Engineer: The target is the plasmid replication protein RepB from Gammaproteobacteria, possibly a single domain of it.

Target sequence: MEIRILRELYHEGLLKKASVVPAPMEQDRWLLVFERLNGAQEKITRARTDQEKVYKRINGALVDAREIGFKSVTVEFQ

Starting antibody Fv, numbered sequentially along each chain: VH: EVQLQQSGAELVKPGASVKISCKASGYTYTDYAMNWVKQSRGKSLEWIGYIDYLIGSTNYNQRFKGKATLTVDKSSSTAYIQLNSLTSEDSAVYYCARIEITGNIISIYWGQGTSVTVSS VL: DIVMTQTTSSLSASLGDRVTISCRASQDVENRVNWYQQKPDGTVKLLLYYADNLESGVPSRFSGSGSGTDYSLTISNLEPEDIATYYCQQKNSHPKTFGGGTKLEIK

Modelled complex:
Amino acid sequence: MEIRILRELYHEGLLKKASVVPAPMEQDRWLLVFERLNGAQEKITRARTDQEKVYKRINGALVDAREIGFKSVTVEFQ
Amino acid sequence: EVQLQQSGAELVKPGASVKISCKASGYTYTDYAMNWVKQSRGKSLEWIGYIDYLIGSTNYNQRFKGKATLTVDKSSSTAYIQLNSLTSEDSAVYYCARIEITGNIISIYWGQGTSVTVSS
Amino acid sequence: DIVMTQTTSSLSASLGDRVTISCRASQDVENRVNWYQQKPDGTVKLLLYYADNLESGVPSRFSGSGSGTDYSLTISNLEPEDIATYYCQQKNSHPKTFGGGTKLEIK
């Protein structure tokens, strides 16, 4: 899901949690995951390629979560 | 296609309360927020607030806190707005607007509007 | 509150014309602008979301543009069914706020 649409979900009260998790099978890489009220998960994708955004550093994921509107983010380590 | 059917017009006295319903028909519940909008005669639209379908969390325009109460009944797919302590300034058409976001698509479905007339 | 200003309250145009309806926000709203059509019977529908994304089922003669504080709705090749009042709305900050509307009449 594009970051601009995730911000719409946030502003409609439809996102309950943001989490930074390790990217599967990619050492030292991170994903930013959002949980909808119904428990479904959403991830940031690039607007042009529709590919999931993988972060080299946790700080990049935190910047995006703040842009969406989150005041706090859970970071999960392996 | 989702269709929203609002309850009928209300003619009420000052100081009364009214409760307007907004019932979804058509297919399948999804994640949504129900927004409510007021339109006074010959004026623009004012956003009242929204309520989420699952836990009933609300967000109100500060101007409508204490005036409006938003609720949902999940079993009947019906959202409600209750307007309290009515005055002539509350005379307006009230719309429900259901916002659904799936994938990168935003869909907004509007009810037909409910006229509320407050008269002495 | 973010004020949305539609300076033109009423507009007259001929069938087949191209019209542009302007909307100005009191601060940057980051393209979080919706456009709505309200028919004379009170029926409201979404035309555009996120400034320039056309809603499903809306004719392609409707288009949106703008950024920052300045946004516009363009209707090309006007048809009789386009007789309506057009509202912009910002969704960048709560409370969500609407413009005053622009009534389109066809002569």

Analyst: All structures here, and all verdicts on whether binding rises, falls or holds, are computed rather than measured.

Engineer: Light-chain Glu30 forms a salt bridge with target Arg7. What does E30D do?

Analyst: The predicted effect is neutral, so the starting design remains the running best. The shorter Asp makes no lasting target contact, which suggests this bridge contributes little.

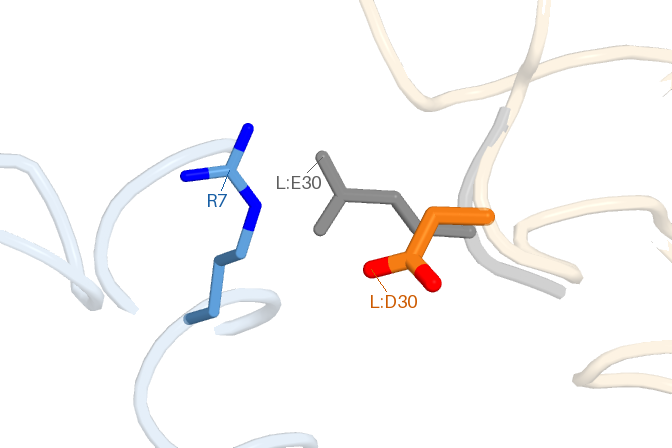
Light-chain E30D beside target Arg7, with the old side chain in gray, the new one in orange and target residues in blue. The close-ups each come from a single predicted structure, whose polar contacts are dashed; some don't hold up in repeat predictions, and the text doesn't count them.

Engineer: Light-chain His94 only grazes target His11. How about H94L?

Analyst: That design is a poorer predicted binder and is dropped. Leu finds no stable contact, and heavy-chain Tyr50 loses its hydrogen bond to the target's Gly13 backbone. A polar ring may suit this edge better than an aliphatic group.

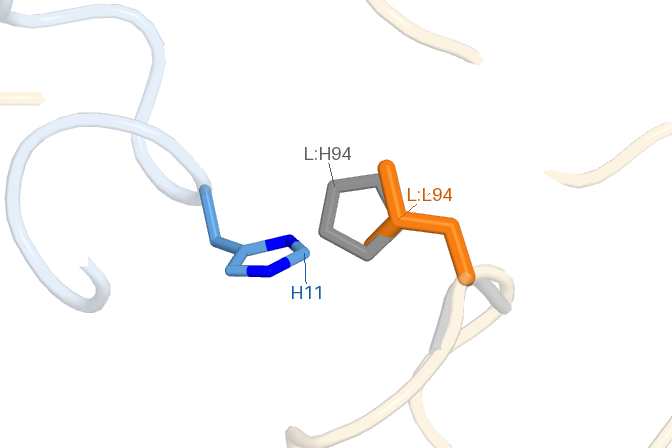
Light-chain H94L with target His11.

Engineer: Heavy-chain Tyr50 lies against target His11, Glu12 and Gly13, hydrogen-bonding to the backbones of His11 and Gly13. What happens with Y50F?

Analyst: The predicted effect is negative, so Tyr stays. Phe merely brushes Glu12 and Gly13, and heavy-chain Ile101 loses its backbone hydrogen bond to target Arg36. The hydroxyl probably anchors the ring where the target's helix ends.

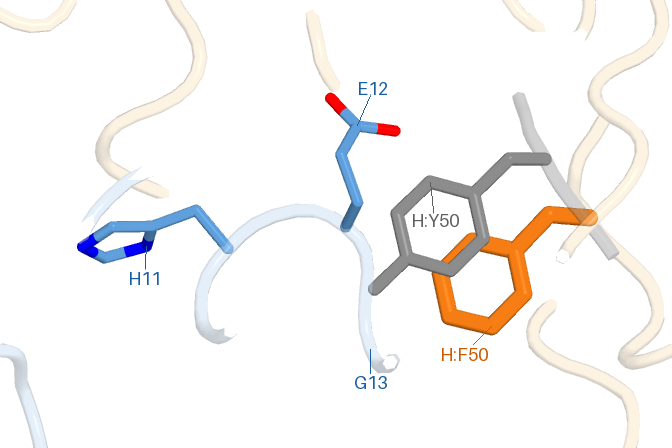
Heavy-chain Y50F with target His11, Glu12 and Gly13.

Engineer: Heavy-chain Ala33, in CDR-H1, rests against target Glu12. And A33S?

Analyst: It gives a better predicted binder, which becomes the running best. Ser keeps the contact and adds a hydrogen bond to Glu12, likely giving the carboxylate a polar partner with very little added bulk.

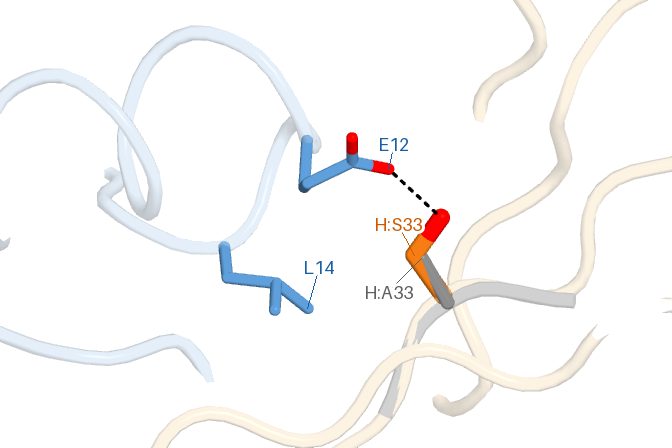
Heavy-chain A33S with target Glu12 and Leu14.

Engineer: Heavy-chain Ile99, in CDR-H3, also leans on target Glu12. What about I99V?

Analyst: Predicted binding holds level, and the running best keeps Ile. Val still reaches Glu12, so the extra carbon seems dispensable.

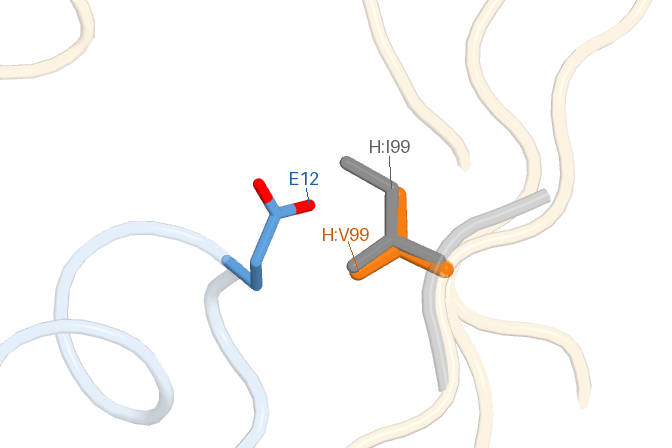
Heavy-chain I99V with target Glu12.

Engineer: Heavy-chain Asn104 touches target Glu2 and Ile5 and hydrogen-bonds to the Glu2 backbone. How does N104D fare?

Analyst: It is a poorer predicted binder, so Asn is retained. Asp still meets Ile5, but loses the hydrogen bond and sits near Glu2's negative charge. Repulsion and the missing amide donor could both contribute.

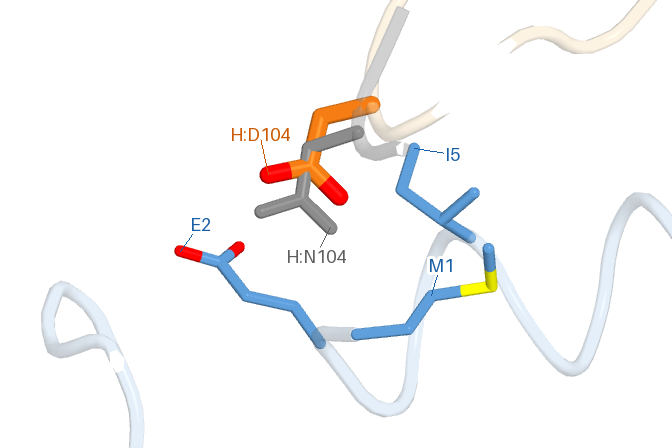
Heavy-chain N104D with target Met1, Glu2 and Ile5.

Engineer: The next design combines heavy-chain S57N and light-chain N92R. Ser57 has no persistent target contact, while Asn92 hydrogen-bonds to target Arg7.

Analyst: The predicted effect is positive, and both substitutions enter the running best. Asn57 makes no lasting contact, and Arg92 just grazes target His11. Elsewhere, light-chain Tyr50 gains a hydrogen bond to target Arg7 and contact with Glu8, while light-chain Lys91 gains a backbone hydrogen bond to His11. The benefit may be indirect, and neither substitution can take the credit alone.

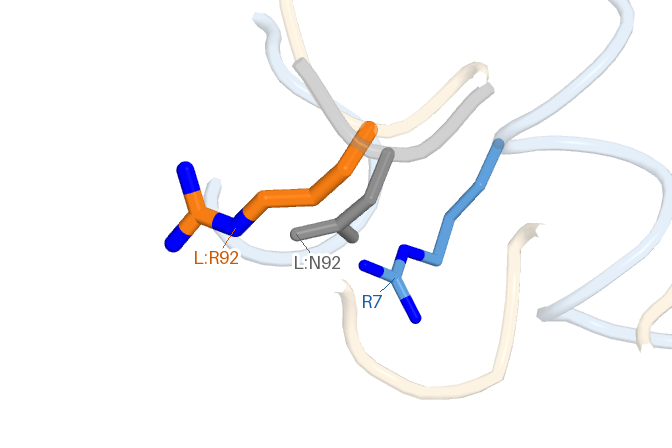
Light-chain N92R with target Arg7.

Engineer: Heavy-chain Asp52, in CDR-H2, sits against target Leu37. What comes of D52T?

Analyst: A better predicted binder results, and it takes over as the running best. Thr contacts target Gly13 as well as Leu37. A compact, uncharged side chain plausibly fits beside leucine better than a carboxylate, which is costly to shield from water.

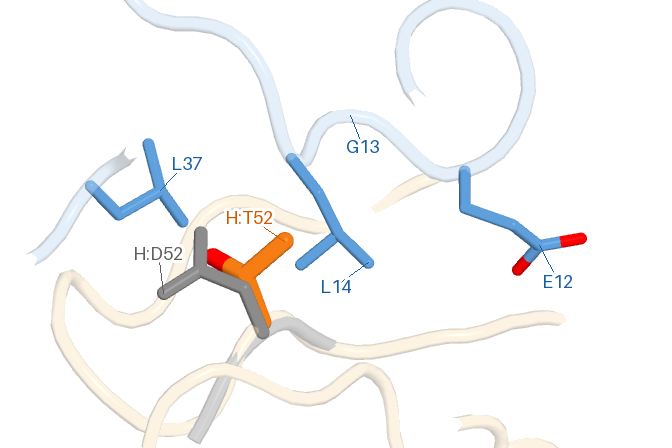
Heavy-chain D52T with target Glu12, Gly13, Leu14 and Leu37.

Engineer: What about heavy-chain N104W with light-chain R32Q? Asn104 has its backbone bond to target Glu2 and touches Ile5, and Arg32 forms a salt bridge with target Glu8.

Analyst: Together their predicted effect is negative, and neither is kept. Trp touches Glu2 but gives up the hydrogen bond and Ile5. Gln loses the bridge and only skims target Arg4 and Arg7. Either substitution could be responsible.

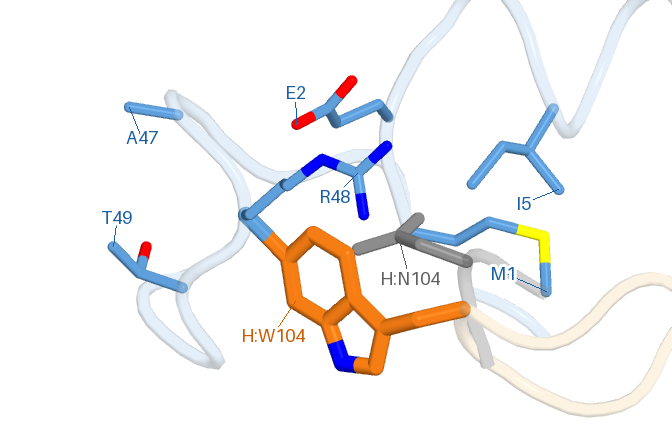
Heavy-chain N104W with target Met1, Glu2, Ile5, Ala47, Arg48 and Thr49.

Engineer: Heavy-chain Tyr29 makes only glancing contact with target Arg36. Does Y29F matter?

Analyst: The predicted effect is negligible, and Tyr stays. Phe is just as peripheral, so the hydroxyl appears to do little.

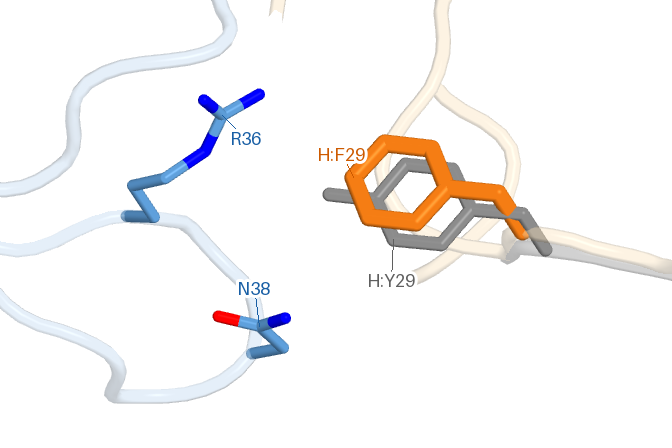
Heavy-chain Y29F with target Arg36 and Asn38.

Engineer: Heavy-chain Asp31 lies against target Arg36 and Asn38, forming a salt bridge with the arginine. And D31F?

Analyst: This design is a much poorer predicted binder and is set aside. Phe touches both residues but cannot form the bridge, and heavy-chain Leu54 loses contact with target Leu37. Charge pairing probably matters more here than covering surface.

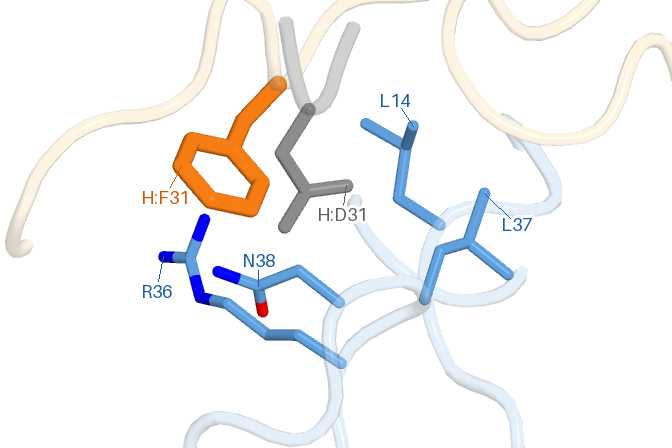
Heavy-chain D31F with target Leu14, Arg36, Leu37 and Asn38.

Engineer: Back to light-chain Arg32 and its bridge to target Glu8. What does R32H do?

Analyst: Predicted binding is about the same, so Arg remains. His touches and hydrogen-bonds to target Arg7 and Glu8, which may compensate for the lost bridge. A full positive charge does not seem essential here.

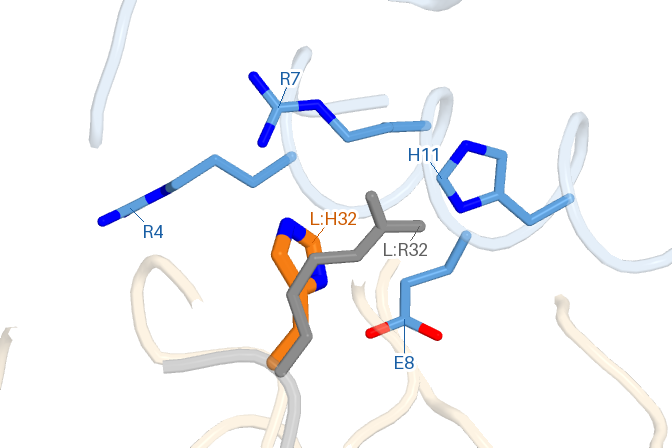
Light-chain R32H with target Arg4, Arg7, Glu8 and His11.

Engineer: Heavy-chain Thr52 sits against target Gly13 and Leu37. How about T52F?

Analyst: The predicted effect is strongly negative, and Thr stays. Phe adds contact with target Leu14, but heavy-chain Ser33 loses its hydrogen bond to Glu12, and heavy-chain Tyr50 loses its Glu12 contact and Gly13 bond. The ring likely crowds its neighbors out of position.

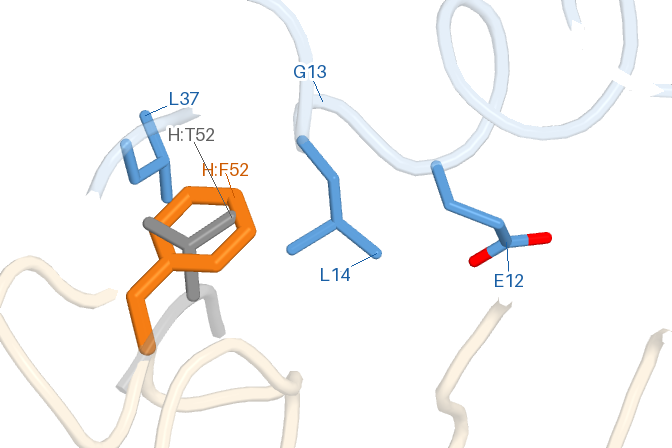
Heavy-chain T52F with target Glu12, Gly13, Leu14 and Leu37.

Engineer: Suppose heavy-chain T52F comes with light-chain R92Q. Thr52 contacts target Gly13 and Leu37, while Arg92 brushes target His11.

Analyst: That too is a much poorer predicted binder, and both are discarded. Gln makes no stable contact, and Phe brings the same losses as before. Since T52F alone causes a large drop, this says little about Gln92.

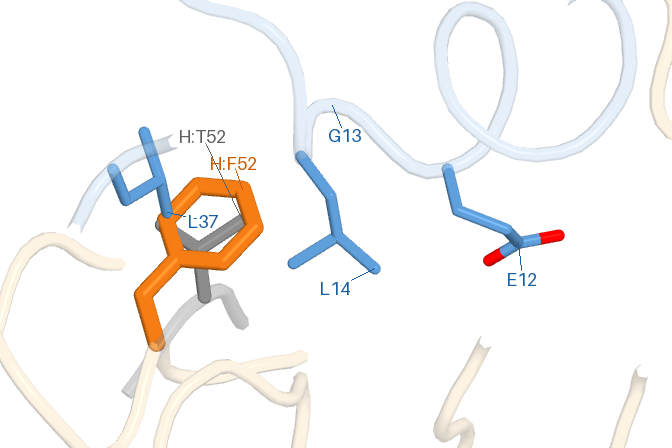
Heavy-chain T52F, from the paired design, with target Glu12, Gly13, Leu14 and Leu37.

Engineer: What if heavy-chain Tyr29, at the fringe of target Arg36, changes through Y29Q?

Analyst: The predicted effect is neutral, leaving the running best unchanged. Gln has no lasting target contact, so even the ring seems optional.

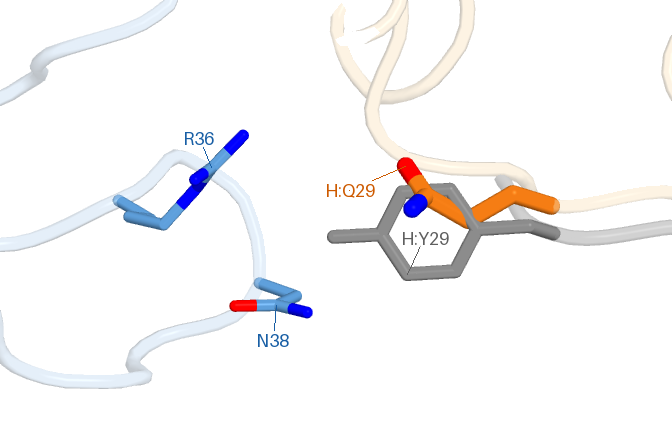
Heavy-chain Y29Q with target Arg36 and Asn38.

Engineer: Heavy-chain Ile55 rests on target Leu37. And I55Q?

Analyst: Predicted binding hardly moves, and Ile is kept. Gln also rests on Leu37, perhaps using its methylenes while its amide stays in water.

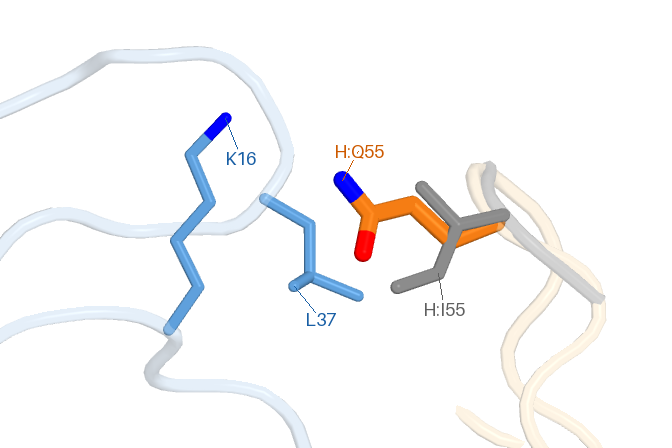
Heavy-chain I55Q with target Lys16 and Leu37.

Engineer: Heavy-chain Asn35 has only slight contact with target Glu12 in the running best. What does N35R bring?

Analyst: It yields a poorer predicted binder and is not adopted. Arg forms a salt bridge with Glu12, but the bridges from light-chain Glu30 to target Arg7 and light-chain Arg32 to target Glu8 disappear. Accommodating so long a side chain may shift the whole interface.

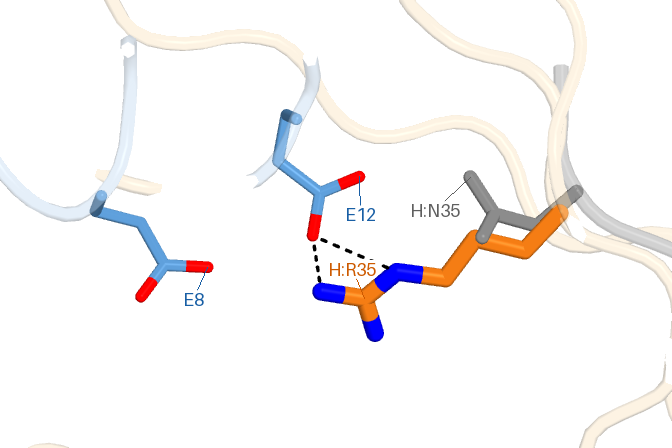
Heavy-chain N35R with target Glu8 and Glu12.

Engineer: Heavy-chain Ile99 still leans on target Glu12. How does I99V fare in the current running best?

Analyst: Again the predicted effect is neutral, and Ile stays. Val keeps the Glu12 contact, so either branched side chain seems adequate.

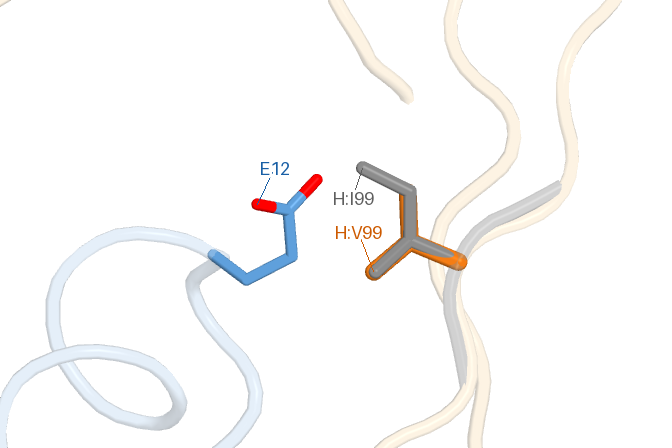
Heavy-chain I99V in the later background, with target Glu12.

Engineer: Which design comes out on top?

Analyst: The one carrying heavy-chain A33S, D52T and S57N with light-chain N92R. It is a far better predicted binder than the start, with a confidently modelled interface.

Its sequence: VH: EVQLQQSGAELVKPGASVKISCKASGYTYTDYSMNWVKQSRGKSLEWIGYITYLIGNTNYNQRFKGKATLTVDKSSSTAYIQLNSLTSEDSAVYYCARIEITGNIISIYWGQGTSVTVSS VL: DIVMTQTTSSLSASLGDRVTISCRASQDVENRVNWYQQKPDGTVKLLLYYADNLESGVPSRFSGSGSGTDYSLTISNLEPEDIATYYCQQKRSHPKTFGGGTKLEIK

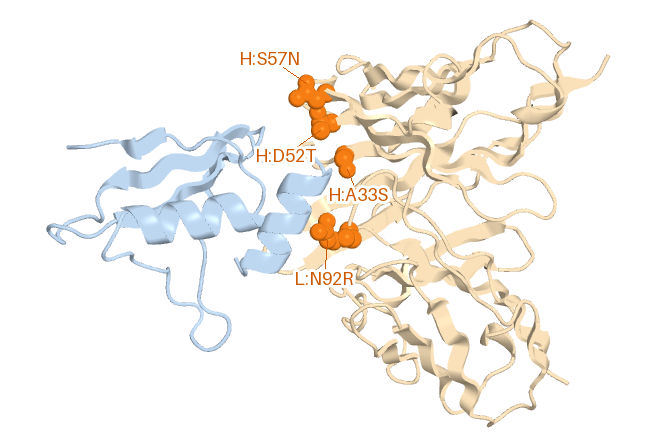
The final complex, with the target in pale blue, the binder in pale orange and side chains that differ from the start as orange spheres.

Engineer: So what does this target want from a binder?

Analyst: The predictions favor polar partners for the acidic face of its helix. Heavy-chain Ser33 and light-chain Lys96 meet target Glu12, while light-chain Lys91 and Arg32 meet Glu8, with His an acceptable alternative at 32. Heavy-chain Ile99, Ile101 and Ile106 supply nonpolar contact along that helix, and Val also serves at 99.

Around target His11 and Gly13, they favor the hydrogen-bonding rings of light-chain His94 and heavy-chain Tyr50. On the heavy chain, they also favor acidic Asp31 facing target Arg36, compact, uncharged Thr52 beside Gly13 and Leu37, and neutral Asn104 at the Glu2 backbone. Heavy-chain 29 and 55 and light-chain 30 tolerate the substitutions tried.

The predictions argue against Phe at heavy-chain 31, 50 or 52, Arg at heavy-chain 35, Leu at light-chain 94, and a negative charge beside target Glu2. A new contact appears to help only when the surrounding network survives it.